The starting design is an 81-residue minibinder that lays two helices and a tail against a DUF1801 domain-containing protein from an Actinomycetes bacterium. Every structure here is predicted, and every verdict on binding is inferred from those structures, with nothing measured.

Target: MTKAEVTAHLKKFDQPQRAALEEVRKTISAALPGCKEVIKYGIPTFMLNGEAVIGLDGFSKHNSVFPYSGSFNSRMKDELATYAKTKGSIHFDRDKPMPKGLLRKIVKERLRQMQEV

Starting design: SDAEIAAEAERILKILLAELAAIVNEKGDDAAKESRVYRVGKKISNVIDKHSPIELPSAVEKYVDANRLLMTPYLEVKPDD

Predicted starting complex, target first:
């Protein structure tokens, strides 16, 4: 799976949802230089050193960021306070990207988490 | 040949997706099935990734879609190891 396959996956969504997803994808990619974009478990996933860092996908009523961790969201409790969440995901508006600053913090904190023993 | 490799990949994916669907459809809560679901879902992902450079037929998209449909509920509640 490659960047082209992630692009093809995202083309399944109508506007403005597709643009929101592509903007989040662009922000995460820029925050993870050297990562690979793949389809893993059927969703767009950013991989680093063979490990899944973050997943991203769209749904009928929301979009989701998947940190591939059931404990990640508690590490950013204050920053994520206004976002609907599950144990393993952060939901955001179908039609609007998450703020770039928040996305960069999410990526940075996920990398910090992955470096812990 | 590329055609033989693609046909073998499709055969394997059909078997693995049938296995994943069977596990997901077992009675019981998702937590009891979780490790088995992730194990098979990972195998499916690995097969797709390994054969991606060979340009598997357009049917690869349906295997991606099926994997997504079955795996998403588990990704929503993924525990830490």

The binder's second and third helices gather around the target's loop residue Y41. The third also covers the target's I43, F59 and F66 and forms salt bridges with its K12 and D57, while the tail follows the target loop from Y68 to S71. Each candidate edits the parent, the best design so far.

The first candidate changes N to L at position 67 and P to D at position 79, and ranks far lower. In the parent, N67 on the third helix rests against the target's Y41, and P79 in the tail grazes the target's G70. The candidate has no reliable pose, so neither edit can be singled out.

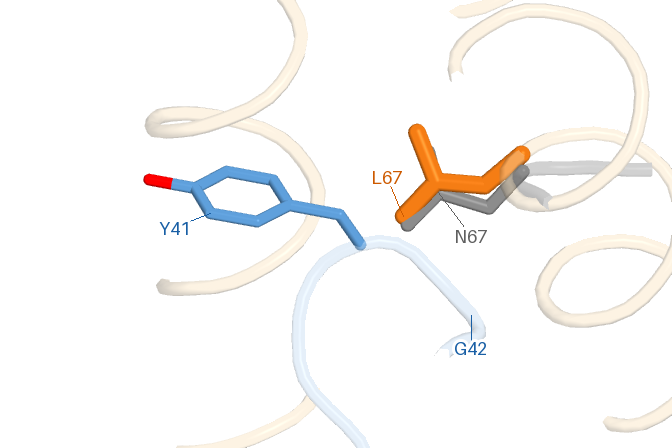
N to L at position 67 near the target's Y41 and G42, with the old side chain gray, the new one orange and target residues blue. Here and below, any dashes link polar atoms that lie close in one sampled model; the discussion ignores those that don't recur across predictions.

Changing G to F at position 41 and K to Q at position 78 is predicted to diminish binding sharply. The second helix's G41 lies close to the target's Y41, where a ring may not fit. In the tail, K78 leans on the target's Y68, a contact the shorter glutamine might lose.

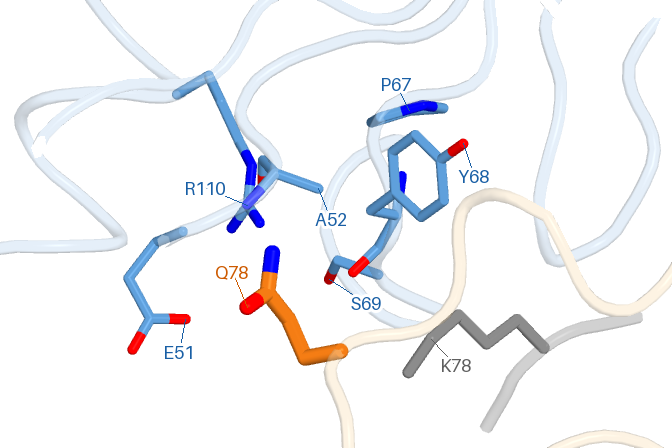
K to Q at position 78, overlaid on the parent's pose near the target's Y68 and S69.

Next come D to H at position 65 and L to Y at position 75, both on the third helix. They are expected to hurt badly. Histidine cannot reproduce D65's salt bridge with the target's K12, and tyrosine may be too bulky for leucine's place among the target's Y41, I43 and F66.

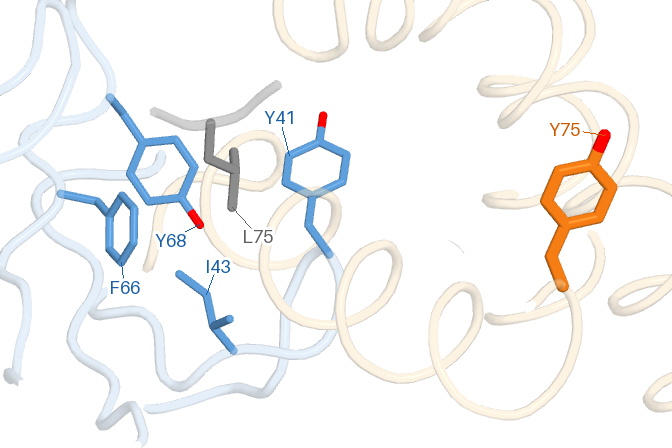
L to Y at position 75, overlaid on the parent's pose among the target's Y41, I43 and F66.

With D to K at position 65 and T to I at position 72, the design ranks far lower. Lysine puts a positive charge where aspartate paired with the target's K12, which plausibly repels it. Isoleucine also enlarges the third-helix side chain touching the target's F59, and its share of the loss is unknown.

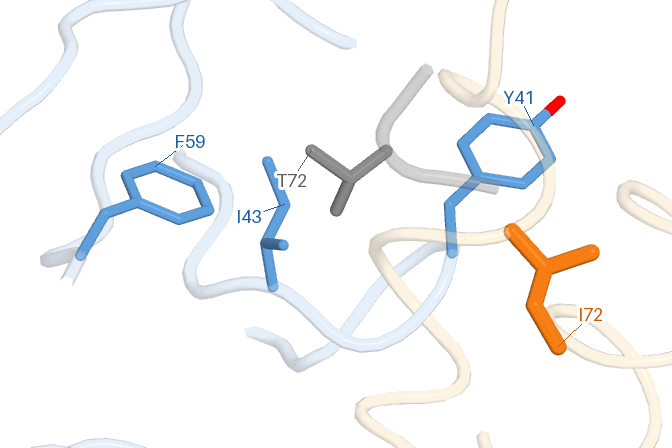
T to I at position 72, overlaid on the parent's pose beside the target's F59.

K to L at position 42 and V to A at position 64 bring a steep drop in predicted binding. The second helix's K42 lies against the target's Y41, and the third helix's V64 covers its I39 and G42. Alanine may leave a gap, though no dependable pose confirms this.

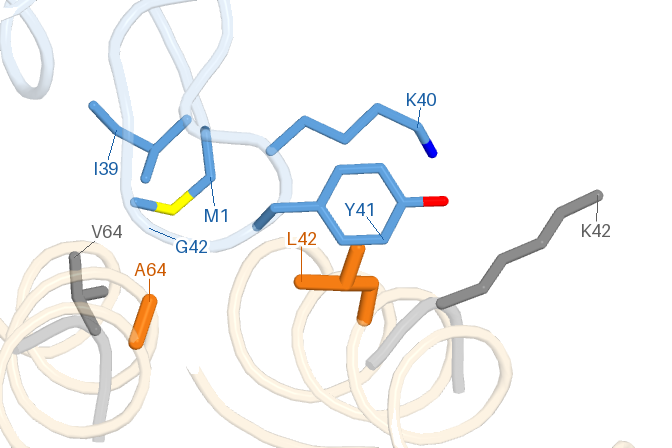
V to A at position 64 and K to L at position 42, overlaid on the parent's pose near the target's I39 through G42.

A candidate with M to K at position 71 and K to S at position 78 ranks well below the parent. M71, on the third helix, offers the target's Y41 a greasy surface that charged lysine may imitate poorly. Serine probably cannot match K78's reach toward the target's Y68.

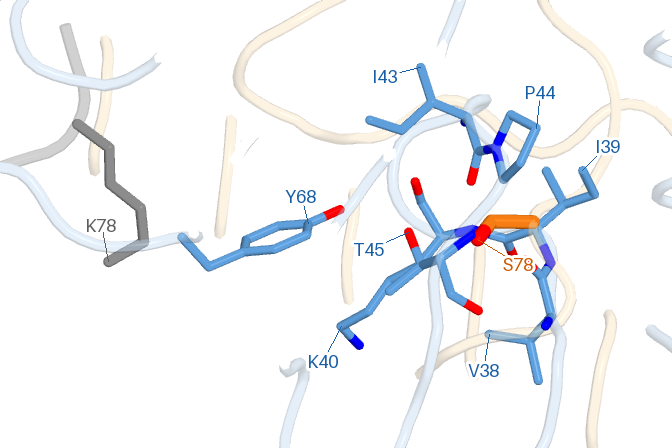
K to S at position 78, overlaid on the parent's pose with the target's I43 and Y68.

Swapping E to Y at position 61 and D to S at position 80 is expected to hurt greatly. Both edits remove an acid. The third helix loses E61's salt bridge with the target's K12, and the tail loses a carboxylate that hydrogen-bonds along the target's S69 to S71.

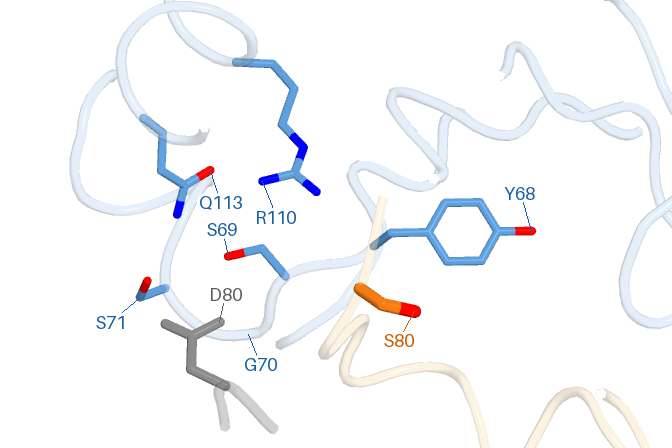
D to S at position 80, overlaid on the parent's pose beside the target's S69, G70 and S71.

V to S at position 77 and K to P at position 78 are predicted to boost binding. Serine, like valine, makes little contact. Proline trades lysine's Y68 contact and G70 backbone bond for a seat against the target's S69, G70 and G88, with a backbone hydrogen bond to its K87. The binder's D80 now forms a salt bridge with that K87, and its D81 bonds to the target's S69 and S71. Proline's rigidity may settle the tail, though it is not tested alone. This candidate becomes the parent.

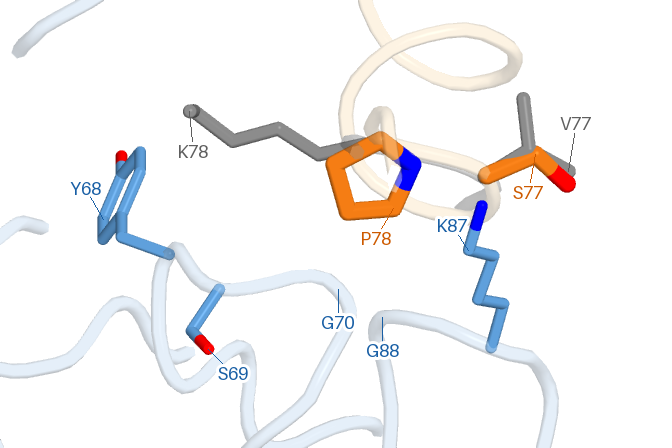
K to P at position 78 and V to S at position 77, beside the target's S69, G70, K87 and G88.

Making P to V at position 53 and N to S at position 67 leaves the ranking about level. Loop position 53 loses a faint contact with the target's E5, and serine only skims the target's Y41 and G42. Neither old contact appears essential, and the parent stays.

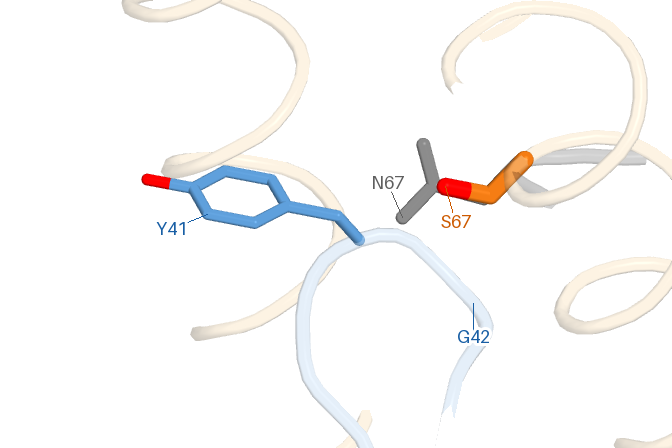
N to S at position 67 beside the target's Y41 and G42.

The pairing of S to F at position 52 and E to V at position 76 is predicted to diminish binding severely. Phenylalanine removes the loop hydroxyl that bonds to the target's E5. E76 ends the third helix against the target's F66 and T86, its backbone bonded to the target's K87 and G88. Branched valine could disturb that geometry.

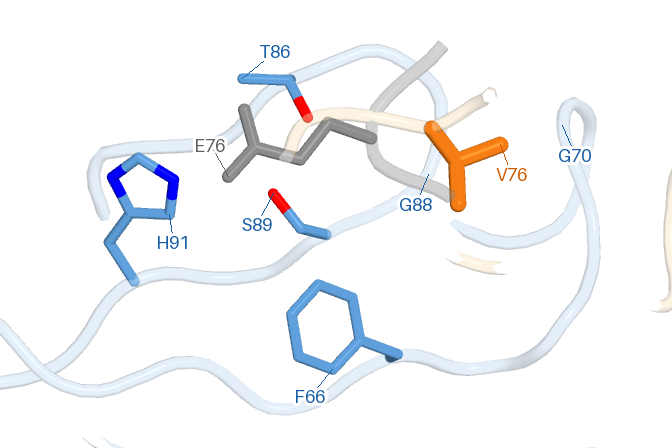
E to V at position 76 near the target's F66, T86 and G88.

K to S at position 42 and V to T at position 64 rank higher. Lysine has only been brushing the target's K40 and Y41, whereas serine hydrogen-bonds to K40 and sits against Y41. Removing a positive charge near that target lysine may also help. Threonine keeps valine's branched shape and its contact with the target's G42, though not I39. Both edits carry forward.

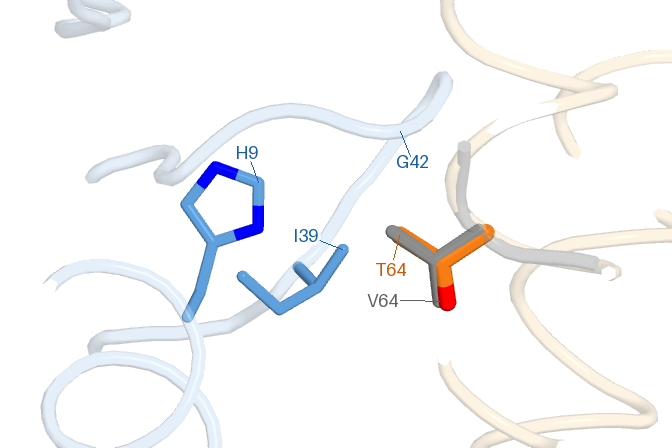
V to T at position 64 near the target's I39 and G42.

S to A at position 45 and R to Y at position 68 are expected to hurt heavily. Alanine lacks the hydroxyl that links the second helix to the target's Y41 backbone. On the third helix, R68 lies across the target's G42, I43 and F59, pairs with its D57 and bonds to its G58 backbone. Tyrosine is unlikely to replace all that.

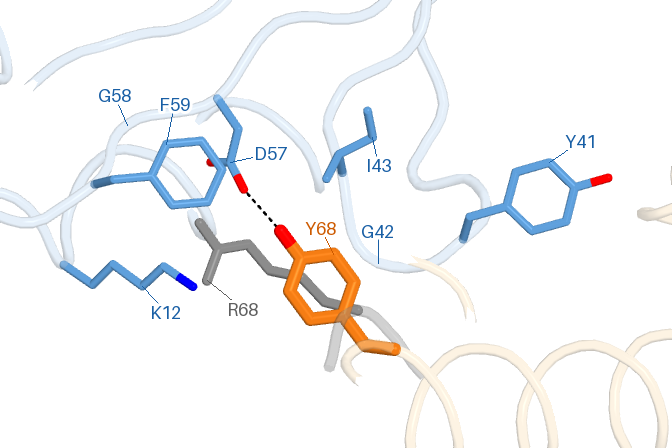
R to Y at position 68 among the target's I43, D57, G58 and F59.

With P to G at position 53 and P to S at position 79, the candidate ranks higher. Position 53 has no lasting target contact either way, and position 79 still just grazes the target's G70 and K87, so their contacts don't explain the gain. The binder's D81 trades a bond to the target's S71 backbone for bonds to its G70 backbone and Q113, perhaps because the tail is freer. This is the new parent.

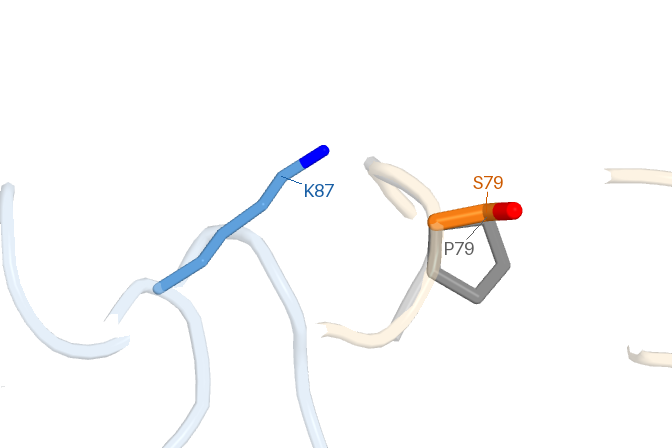
P to S at position 79 beside the target's K87.

Changing S to R at position 52 and S to D at position 79 is predicted to diminish binding. Each gains a salt bridge, R52 with the target's E5 and D79 with its K87. However, the binder's D80 loses its own bridge to K87 and displaces D81 at the target's S69. The reshuffled tail may cost more than the new pairs provide.

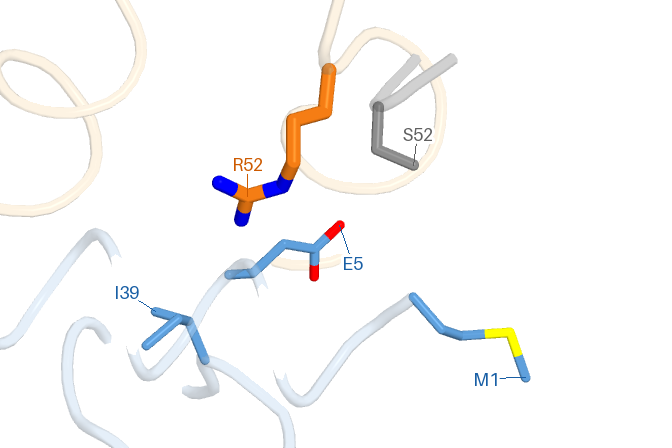
S to R at position 52 near the target's M1 and E5.

D to E at position 49 and E to D at position 61 rank far lower. The second helix's D49 touches the target's M1 near its E5, so a longer acid might increase repulsion. E61 hardly reaches the target's K12 in this parent. These contacts explain so large a drop poorly.

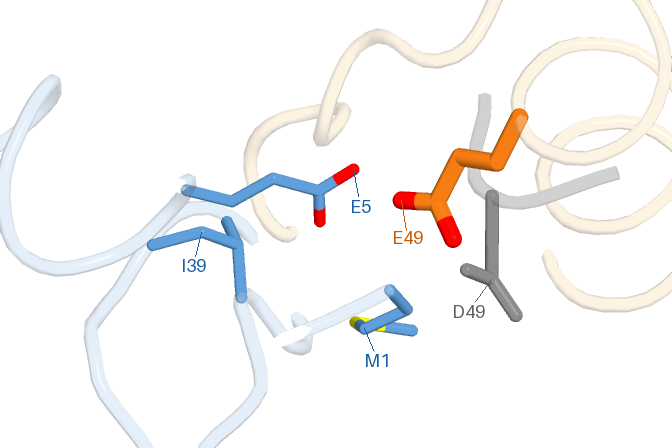
D to E at position 49, overlaid on the parent's pose near the target's M1 and E5.

G to W at position 41 and D to Y at position 81 are expected to hurt substantially. Tryptophan, like phenylalanine earlier, may crowd the target's Y41. Tyrosine removes the tail carboxylate that bonds to the target's S69, G70, S71 and Q113.

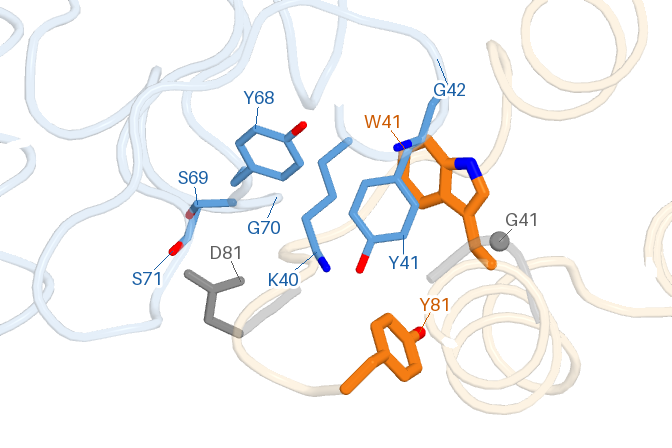
D to Y at position 81 and G to W at position 41, overlaid on the parent's pose near the target's Y41 and S69 to S71.

The best design overall carries S42, G53, T64, S77, P78 and S79. It ranks far above the start, with a confidently predicted interface.

Final design: SDAEIAAEAERILKILLAELAAIVNEKGDDAAKESRVYRVGSKISNVIDKHSGIELPSAVEKYTDANRLLMTPYLESPSDD

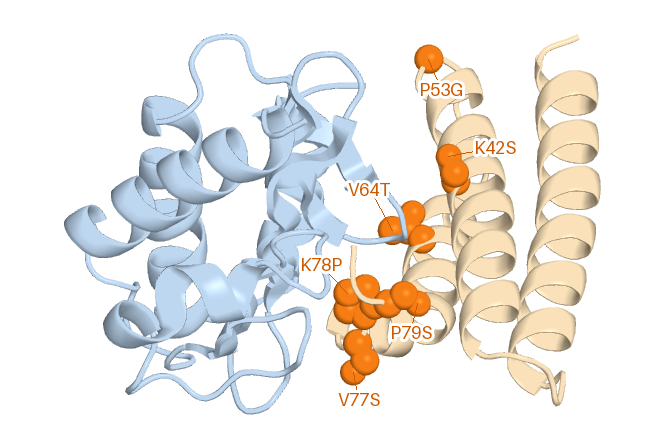
The final complex, with the target pale blue, the binder pale orange and side chains that differ from the start as orange spheres.

Because the edits come in pairs, preferences at single positions remain inferences. The predictions favor a binder that surrounds the target's Y41 with Y38, M71 and L75, keeps glycine at position 41, and offers small hydroxyl side chains at 42 and 45. They favor a compact branched residue at 64, an acid at 65 for the target's K12, and arginine at 68 for its D57 and nearby hydrophobic surface. Farther along, they favor E76 and P78 against the target's T86 to G88 loop, then acids at 80 and 81 for its K87 and S69 to S71.

The changes to avoid, by these predictions, are new aromatic bulk around the target's Y41, a positive charge at 65, aspartate at 79, and loss of the tail's acids. An added salt bridge is no guarantee of better predicted binding when it takes a neighbor's partner.